User: The target is a phage head closure protein from Lactobacillales, possibly a single domain of it: DFRNKAEFGTYESMPNKFTGVSVPKFVSKFTLHYKPHTRTLNQQYLAISAGESESGIIVIRHNPKVVEGLAVRLNGTVYNVDKISP
The starting binder is a 78-residue minibinder: SPLSIAYILYQKIVRSIESGDDSKENARKIKSLYELAKKVIAELAKTDPEIAAEALDAFDSWYQMYLNMKKKGIIIEN
Where do they meet?

Advisor: Binder helices 1 and 3 surround the target's F18 loop, and helix 3 continues past target V23 and P24. The binder's C-terminal strand pairs with target strands on both sides, along G56 to I60 and N80 to S85. All structures and outcomes here are computed, not measured, so real binding may differ.

User: Binder W62 rests on target V23 and P24, and binder I75 on target S55, I57 and K83. Is binding predicted to be tighter or looser after W62F/I75M?

Advisor: Neither, really. F62 covers the same pair, while M75 keeps the backbone pairing and still touches target I57 and K83. Similar hydrophobic side chains seem to serve equally well. The starting design remains the reference, our best so far.

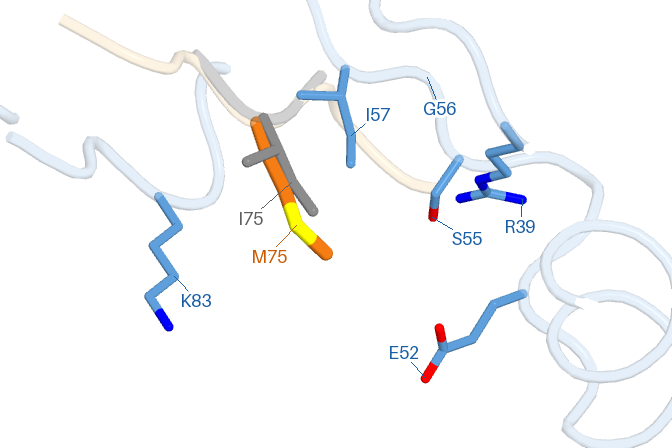
I75M near target S55, I57 and K83, with the old side chain gray, the new one orange and target residues blue. The close-ups each come from a single predicted structure, whose polar contacts are dashed; a bond that most other predictions lack is treated as absent in the text.

User: Binder A6 touches target F18, and binder G73 makes only a backbone hydrogen bond to target D82. Identify the predicted impact of A6E/G73I.

Advisor: Binding strength is predicted to increase, so this becomes the reference. E6 still touches target F18. The strand shifts register by one residue: I73 takes over from binder I74 in the pocket around target I58 and Y79, pairing with target N80 and D82. A strand-favoring hydrophobic residue plausibly suits this spot better than glycine, though neither mutation is tested alone.

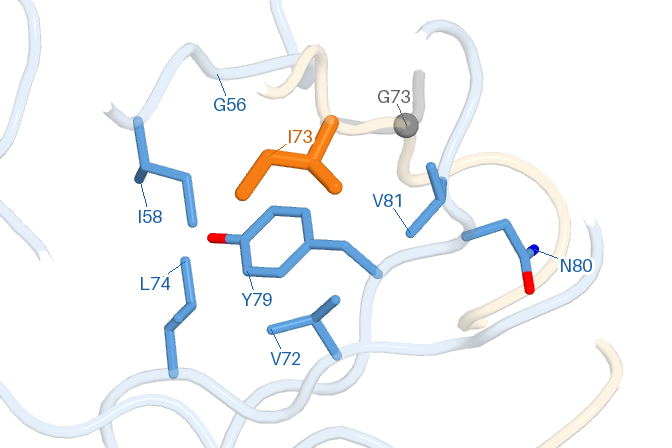
G73I among target I58, V72, L74, Y79 and V81.

User: Binder K71 lies against target T77 and Y79, and binder K72 against target D82. What's the predicted verdict on K71R/K72E?

Advisor: Indifferent: no real change is expected. R71 adds contact with target E54 and a hydrogen bond to the target V78 backbone, but E72 brings negative charge near target D82. These may cancel, or both may matter little.

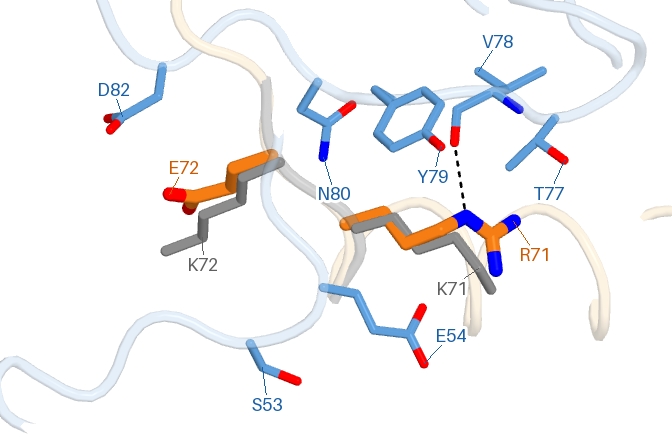
K71R/K72E near target E54, V78, Y79 and D82.

User: Binder A55 sits against target F18, and binder K72 against target D82. Tighter or looser in the model after A55S/K72T?

Advisor: Looser, by prediction. S55 only grazes target T19, and binder E6, Y7 and Y10 all lose target F18. T72 keeps its backbone pairing but leaves target D82. A polar hydroxyl may disturb the nonpolar cradle for F18, although either mutation could contribute.

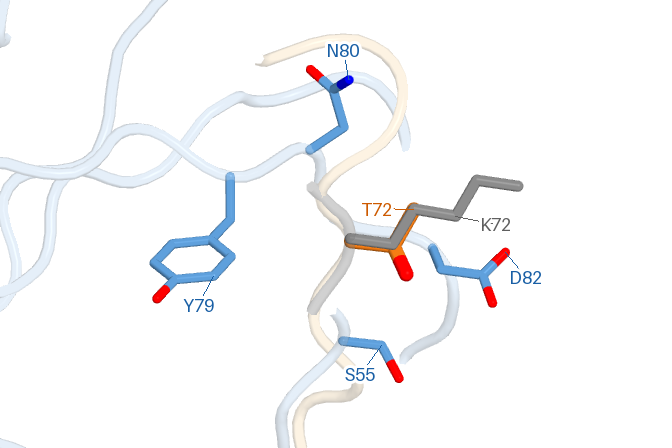
K72T beside target S55, Y79, N80 and D82.

User: Binder Y7 touches target F18, while binder I13 has no lasting target contact. Identify the expected impact of Y7R/I13F.

Advisor: Predicted binding strength increases, and both mutations enter the reference. R7 still lies against target F18 and adds a hydrogen bond to its backbone. Arginine's long stem and polar tip may suit a loop offering both a ring and a carbonyl. F13 stays out of contact, but an indirect contribution is possible.

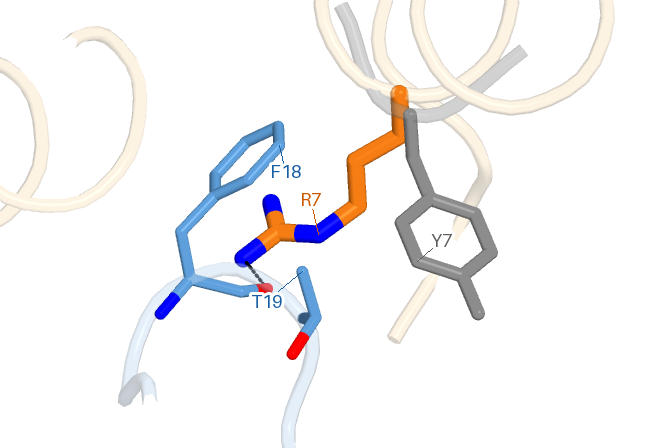
Y7R beside target F18 and T19.

User: Binder E54 hydrogen-bonds to target N16 and the K17 backbone and touches F18. Binder S61 touches target V23 and P24. What's the computed verdict on E54D/S61T?

Advisor: Unfavorable: much weaker predicted binding. T61 keeps its neighbors, but D54 bonds to target F18 and T19 in place of K17, and binder E6 and R7 lose target F18. The shorter acid seems to hold the loop in a different arrangement.

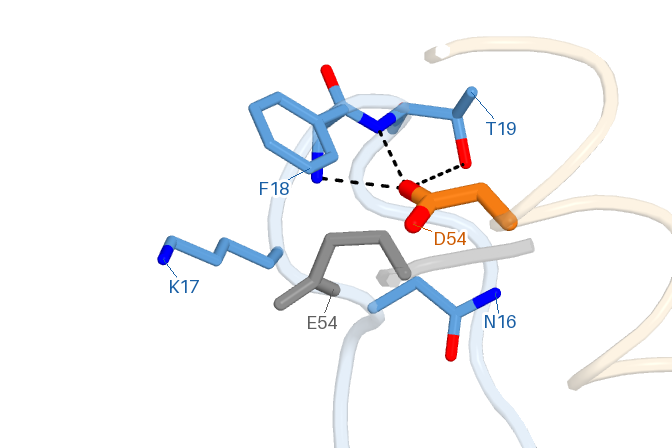
E54D at the target loop from N16 to T19.

User: Binder N68 hydrogen-bonds to target Y11 and N80 and touches V78, and binder E54 holds target N16 and K17. Tighter or looser predicted binding after E54D/N68K?

Advisor: Much looser, the model suggests. K68 touches those same target residues without the hydrogen bonds. D54 again turns toward target T19, and binder E6 and R7 again lose target F18. The repeat implicates aspartate, though K68 may add to the cost.

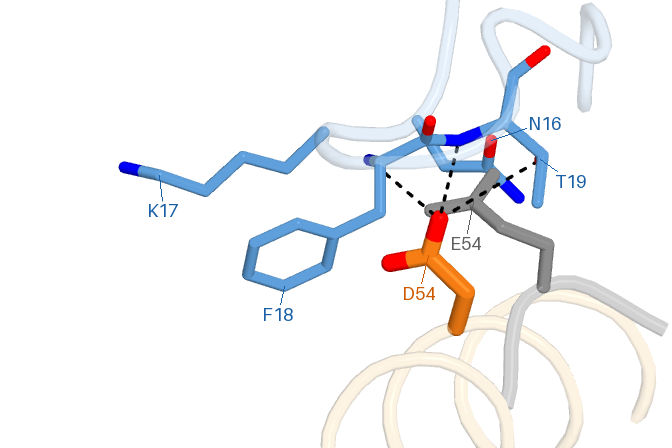
E54D with target N16, K17, F18 and T19.

User: Binder W62 now rests on target P24, and binder E54 bonds to target N16 and K17. Identify the modelled impact of E54Y/W62V.

Advisor: Modelled binding strength decreases. Y54 lies along target N16 to F18 without glutamate's side-chain hydrogen bonds, and the small V62 hardly reaches target P24. Either loss could explain the drop.

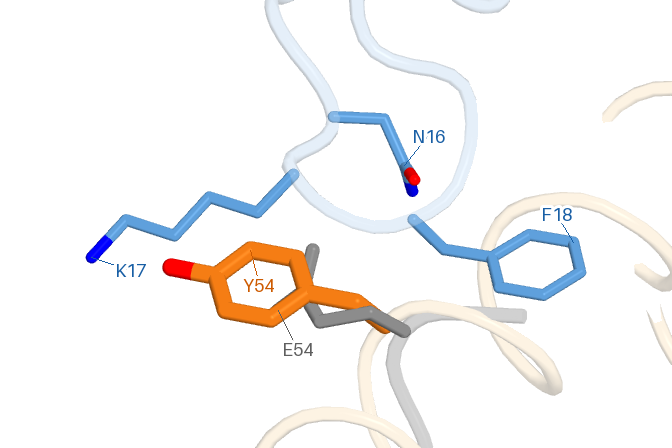
E54Y against target N16, K17 and F18.

User: Binder E77 touches target I60 and I84, hydrogen-bonds to H62 and pairs with S85. Binder W62 covers target P24. What's the predicted verdict on W62L/E77Y?

Advisor: Indifferent: about the same predicted binding. L62 still reaches target P24, so a ring seems unnecessary. Y77 trades the bonds to target H62 and S85 for one to the N63 backbone and added contact with R61, perhaps an even exchange.

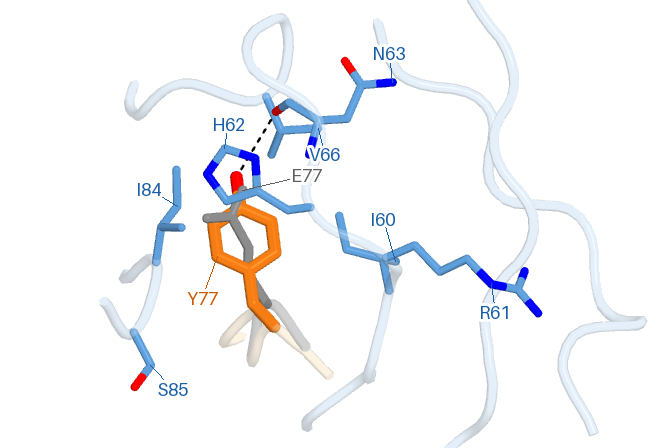
E77Y among target I60, R61, H62, N63 and I84.

User: Binder E6 touches target F18, and binder M69 makes a backbone hydrogen bond to target N80. Is the prediction tighter or looser after E6L/M69K?

Advisor: Neither, really. L6 stays on target F18 and binder L3 joins it, while K69 only brushes target N80. A small packing gain may offset a lost hydrogen bond.

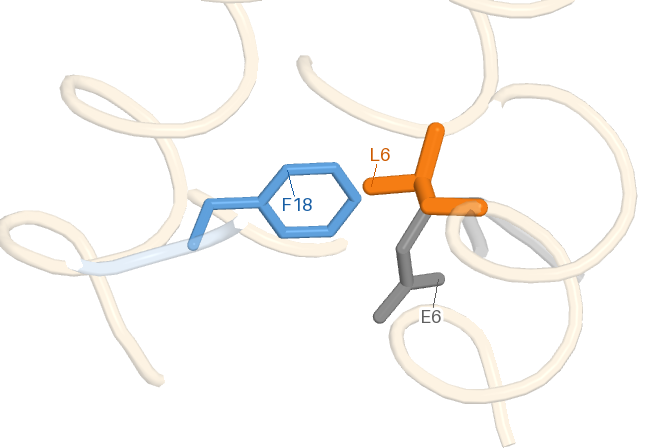
E6L next to target F18.

User: Binder S61 touches target V23 and P24, and binder E54 grips target N16 to F18. Identify the predicted impact of E54D/S61N.

Advisor: Binding strength is expected to decrease. N61 keeps only target V23, D54 bonds to target F18 and T19, and binder E6 and R7 lose target F18. The same rearrangement with three different partner mutations suggests that glutamate's extra length matters.

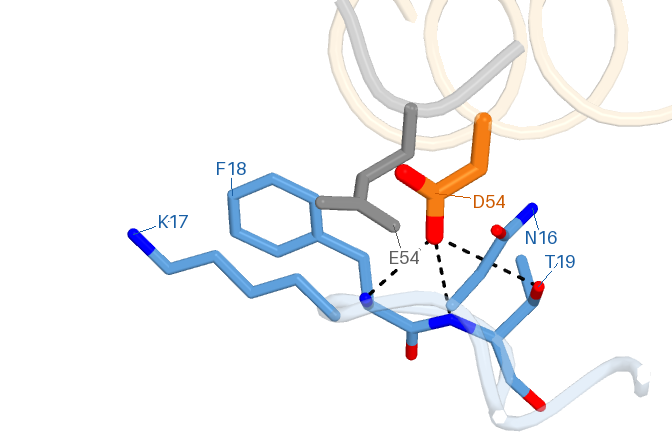
E54D alongside target N16 through T19.

User: Binder A58 just grazes target N16, F18, T19 and V23, and binder K72 touches target D82. What's the model's verdict on A58Y/K72E?

Advisor: Unfavorable: far weaker predicted binding. Y58 presses on target N16 and V23, binder Y10 loses target F18 and T19, and binder E54 loses a hydrogen bond to target N16. E72 again sits near target D82, but it was tolerated alongside K71R, so crowding by tyrosine is the likelier cause.

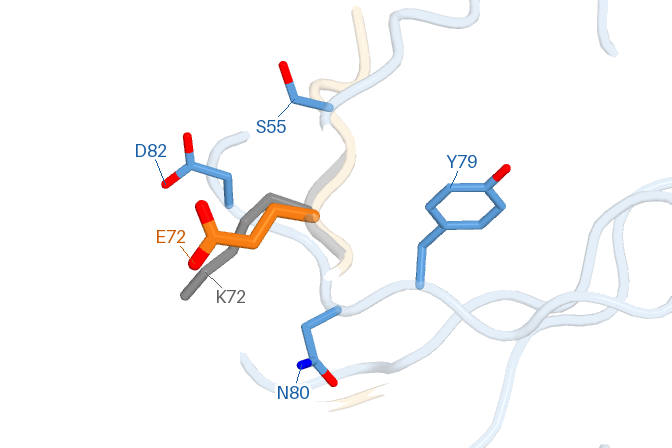
K72E near target S55, Y79, N80 and D82.

User: Binder E6 touches target F18, and binder I41, in helix 2, makes no consistent target contact. Tighter or looser predicted binding after E6L/I41V?

Advisor: Neither, in the model. Binder L6 and L3 again touch target F18, and V41 stays out of the interface. Position 6 apparently accepts either an acid or a hydrophobic side chain.

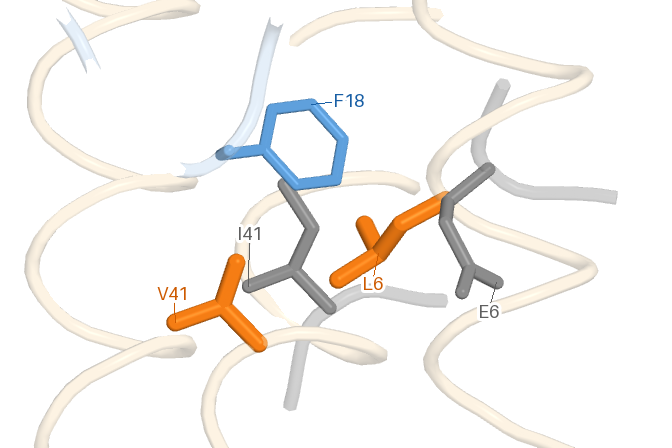
E6L/I41V, shown with target F18.

User: Binder A58 lightly meets the target's F18 loop and V23, while binder K72 pairs with target G56 and touches D82. Identify the computed impact of A58M/K72L.

Advisor: Computed binding strength decreases sharply, and the pose shifts. M58 contacts target V21 and V23, while binder E6 and R7 lose target F18. L72 enters the pocket that binder I73 held, among target I58, V72 and Y79. Both crowding at the loop and a slipped strand may be responsible.

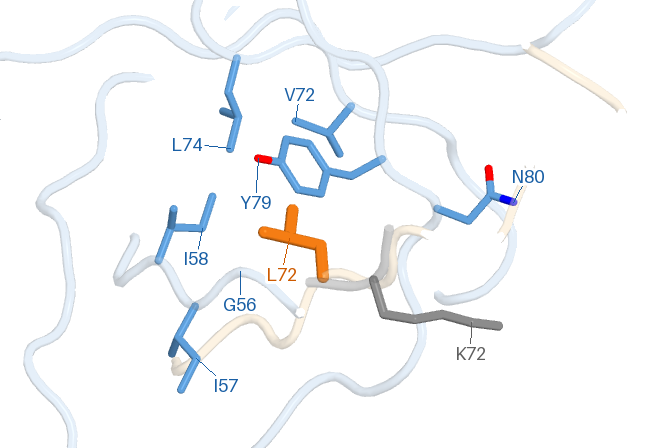
K72L among target I58, V72, L74 and Y79.

User: Binder E54 bonds to target N16 and K17, and binder A58 skims the same loop and target V23. What's the expected verdict on E54A/A58R?

Advisor: Unfavorable: much weaker binding is predicted. A54 loses the hydrogen bonds and scarcely meets target T19, R58 lies on target V21 and V23, and binder E6 and R7 lose target F18. Removing the polar anchor and adding bulk beside it probably both unsettle the loop.

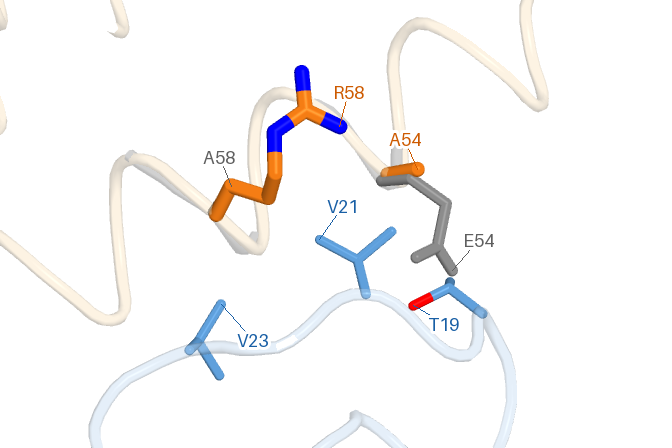
E54A/A58R near target T19, V21 and V23, with the old binder laid onto the new pose.

User: Binder K72 touches target D82, and binder I75 now nestles among target F8, I58, I60, V81 and I84. Tighter or looser in the model after K72L/I75V?

Advisor: Looser, as predicted binding goes. The pose shifts, with L72 again taking binder I73's pocket. V75 leaves its hydrophobic site and pairs with the backbone of target I58 and I60. Leucine at 72 seems to pull the strand out of register, though the smaller valine may contribute.

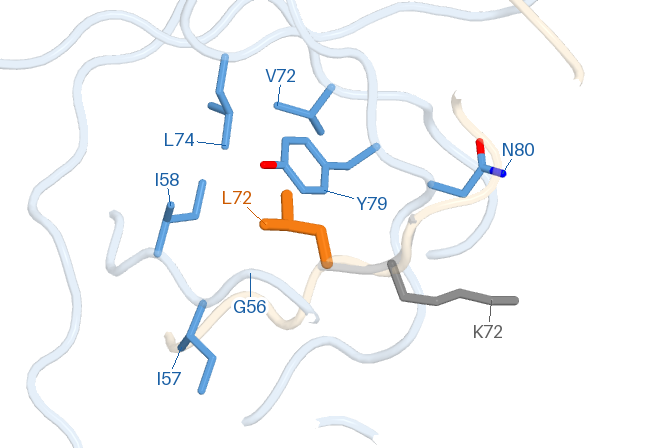
K72L with target G56, I58, V72, Y79 and N80.

User: Binder I75 fills the pocket beside target F8, and binder I76 lies on target H37, I57 and V59. Identify the predicted impact of I75W/I76F.

Advisor: Predicted binding strength falls steeply. W75 loses target F8 and reaches toward V66 and V67, while F76 gives up target H37 and V59. Both keep their backbone pairing, but binder E77 loses target I60 and I84. The rings probably fit less well than compact, strand-favoring isoleucines.

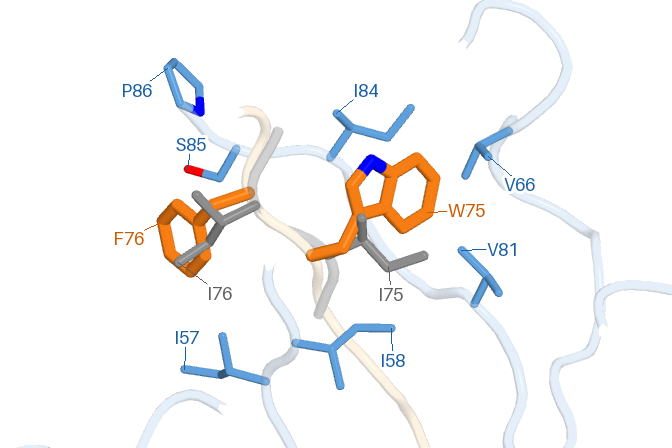
I75W/I76F among target I57, I58, V66, V81, I84 and S85.

User: Which design is best overall?

Advisor: The one carrying A6E/Y7R/I13F/G73I, with a confidently modelled interface and far stronger predicted binding than the start: SPLSIERILYQKFVRSIESGDDSKENARKIKSLYELAKKVIAELAKTDPEIAAEALDAFDSWYQMYLNMKKKIIIIEN

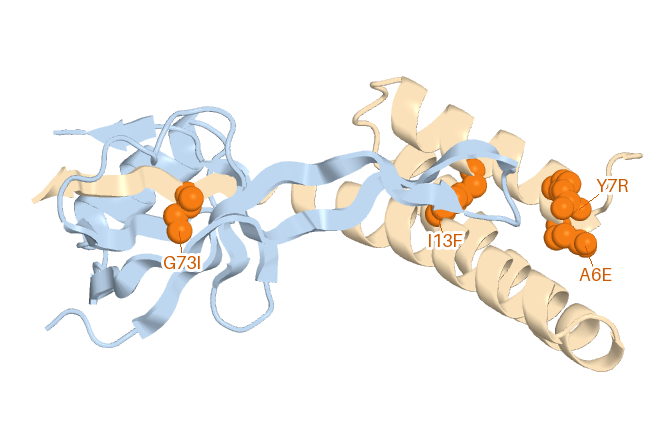
The final complex, with the target pale blue, the binder pale orange and side chains that differ from the start as orange spheres.

User: What does this target want from a binder?

Advisor: The predictions favor two grips, though paired mutations leave individual roles inferred. One cradles target F18 with binder positions 6, 7, 10, 51 and 55. It favors arginine at 7, glutamate at 54 to bond with target N16 and K17, and small alanines at 55 and 58. Nearby, binder position 62 appears to need enough hydrophobic bulk to reach target P24.

The other is a strand paired on both edges. Binder I73 and I75 fill the target's hydrophobic pockets around I58 and V81, while binder I74 and I76 cover target I57 and V59.

The predictions argue against shortening or removing the acid at binder position 54, adding bulk at 58, putting leucine at 72 where it can shift the register, or placing large rings at 75 and 76 together.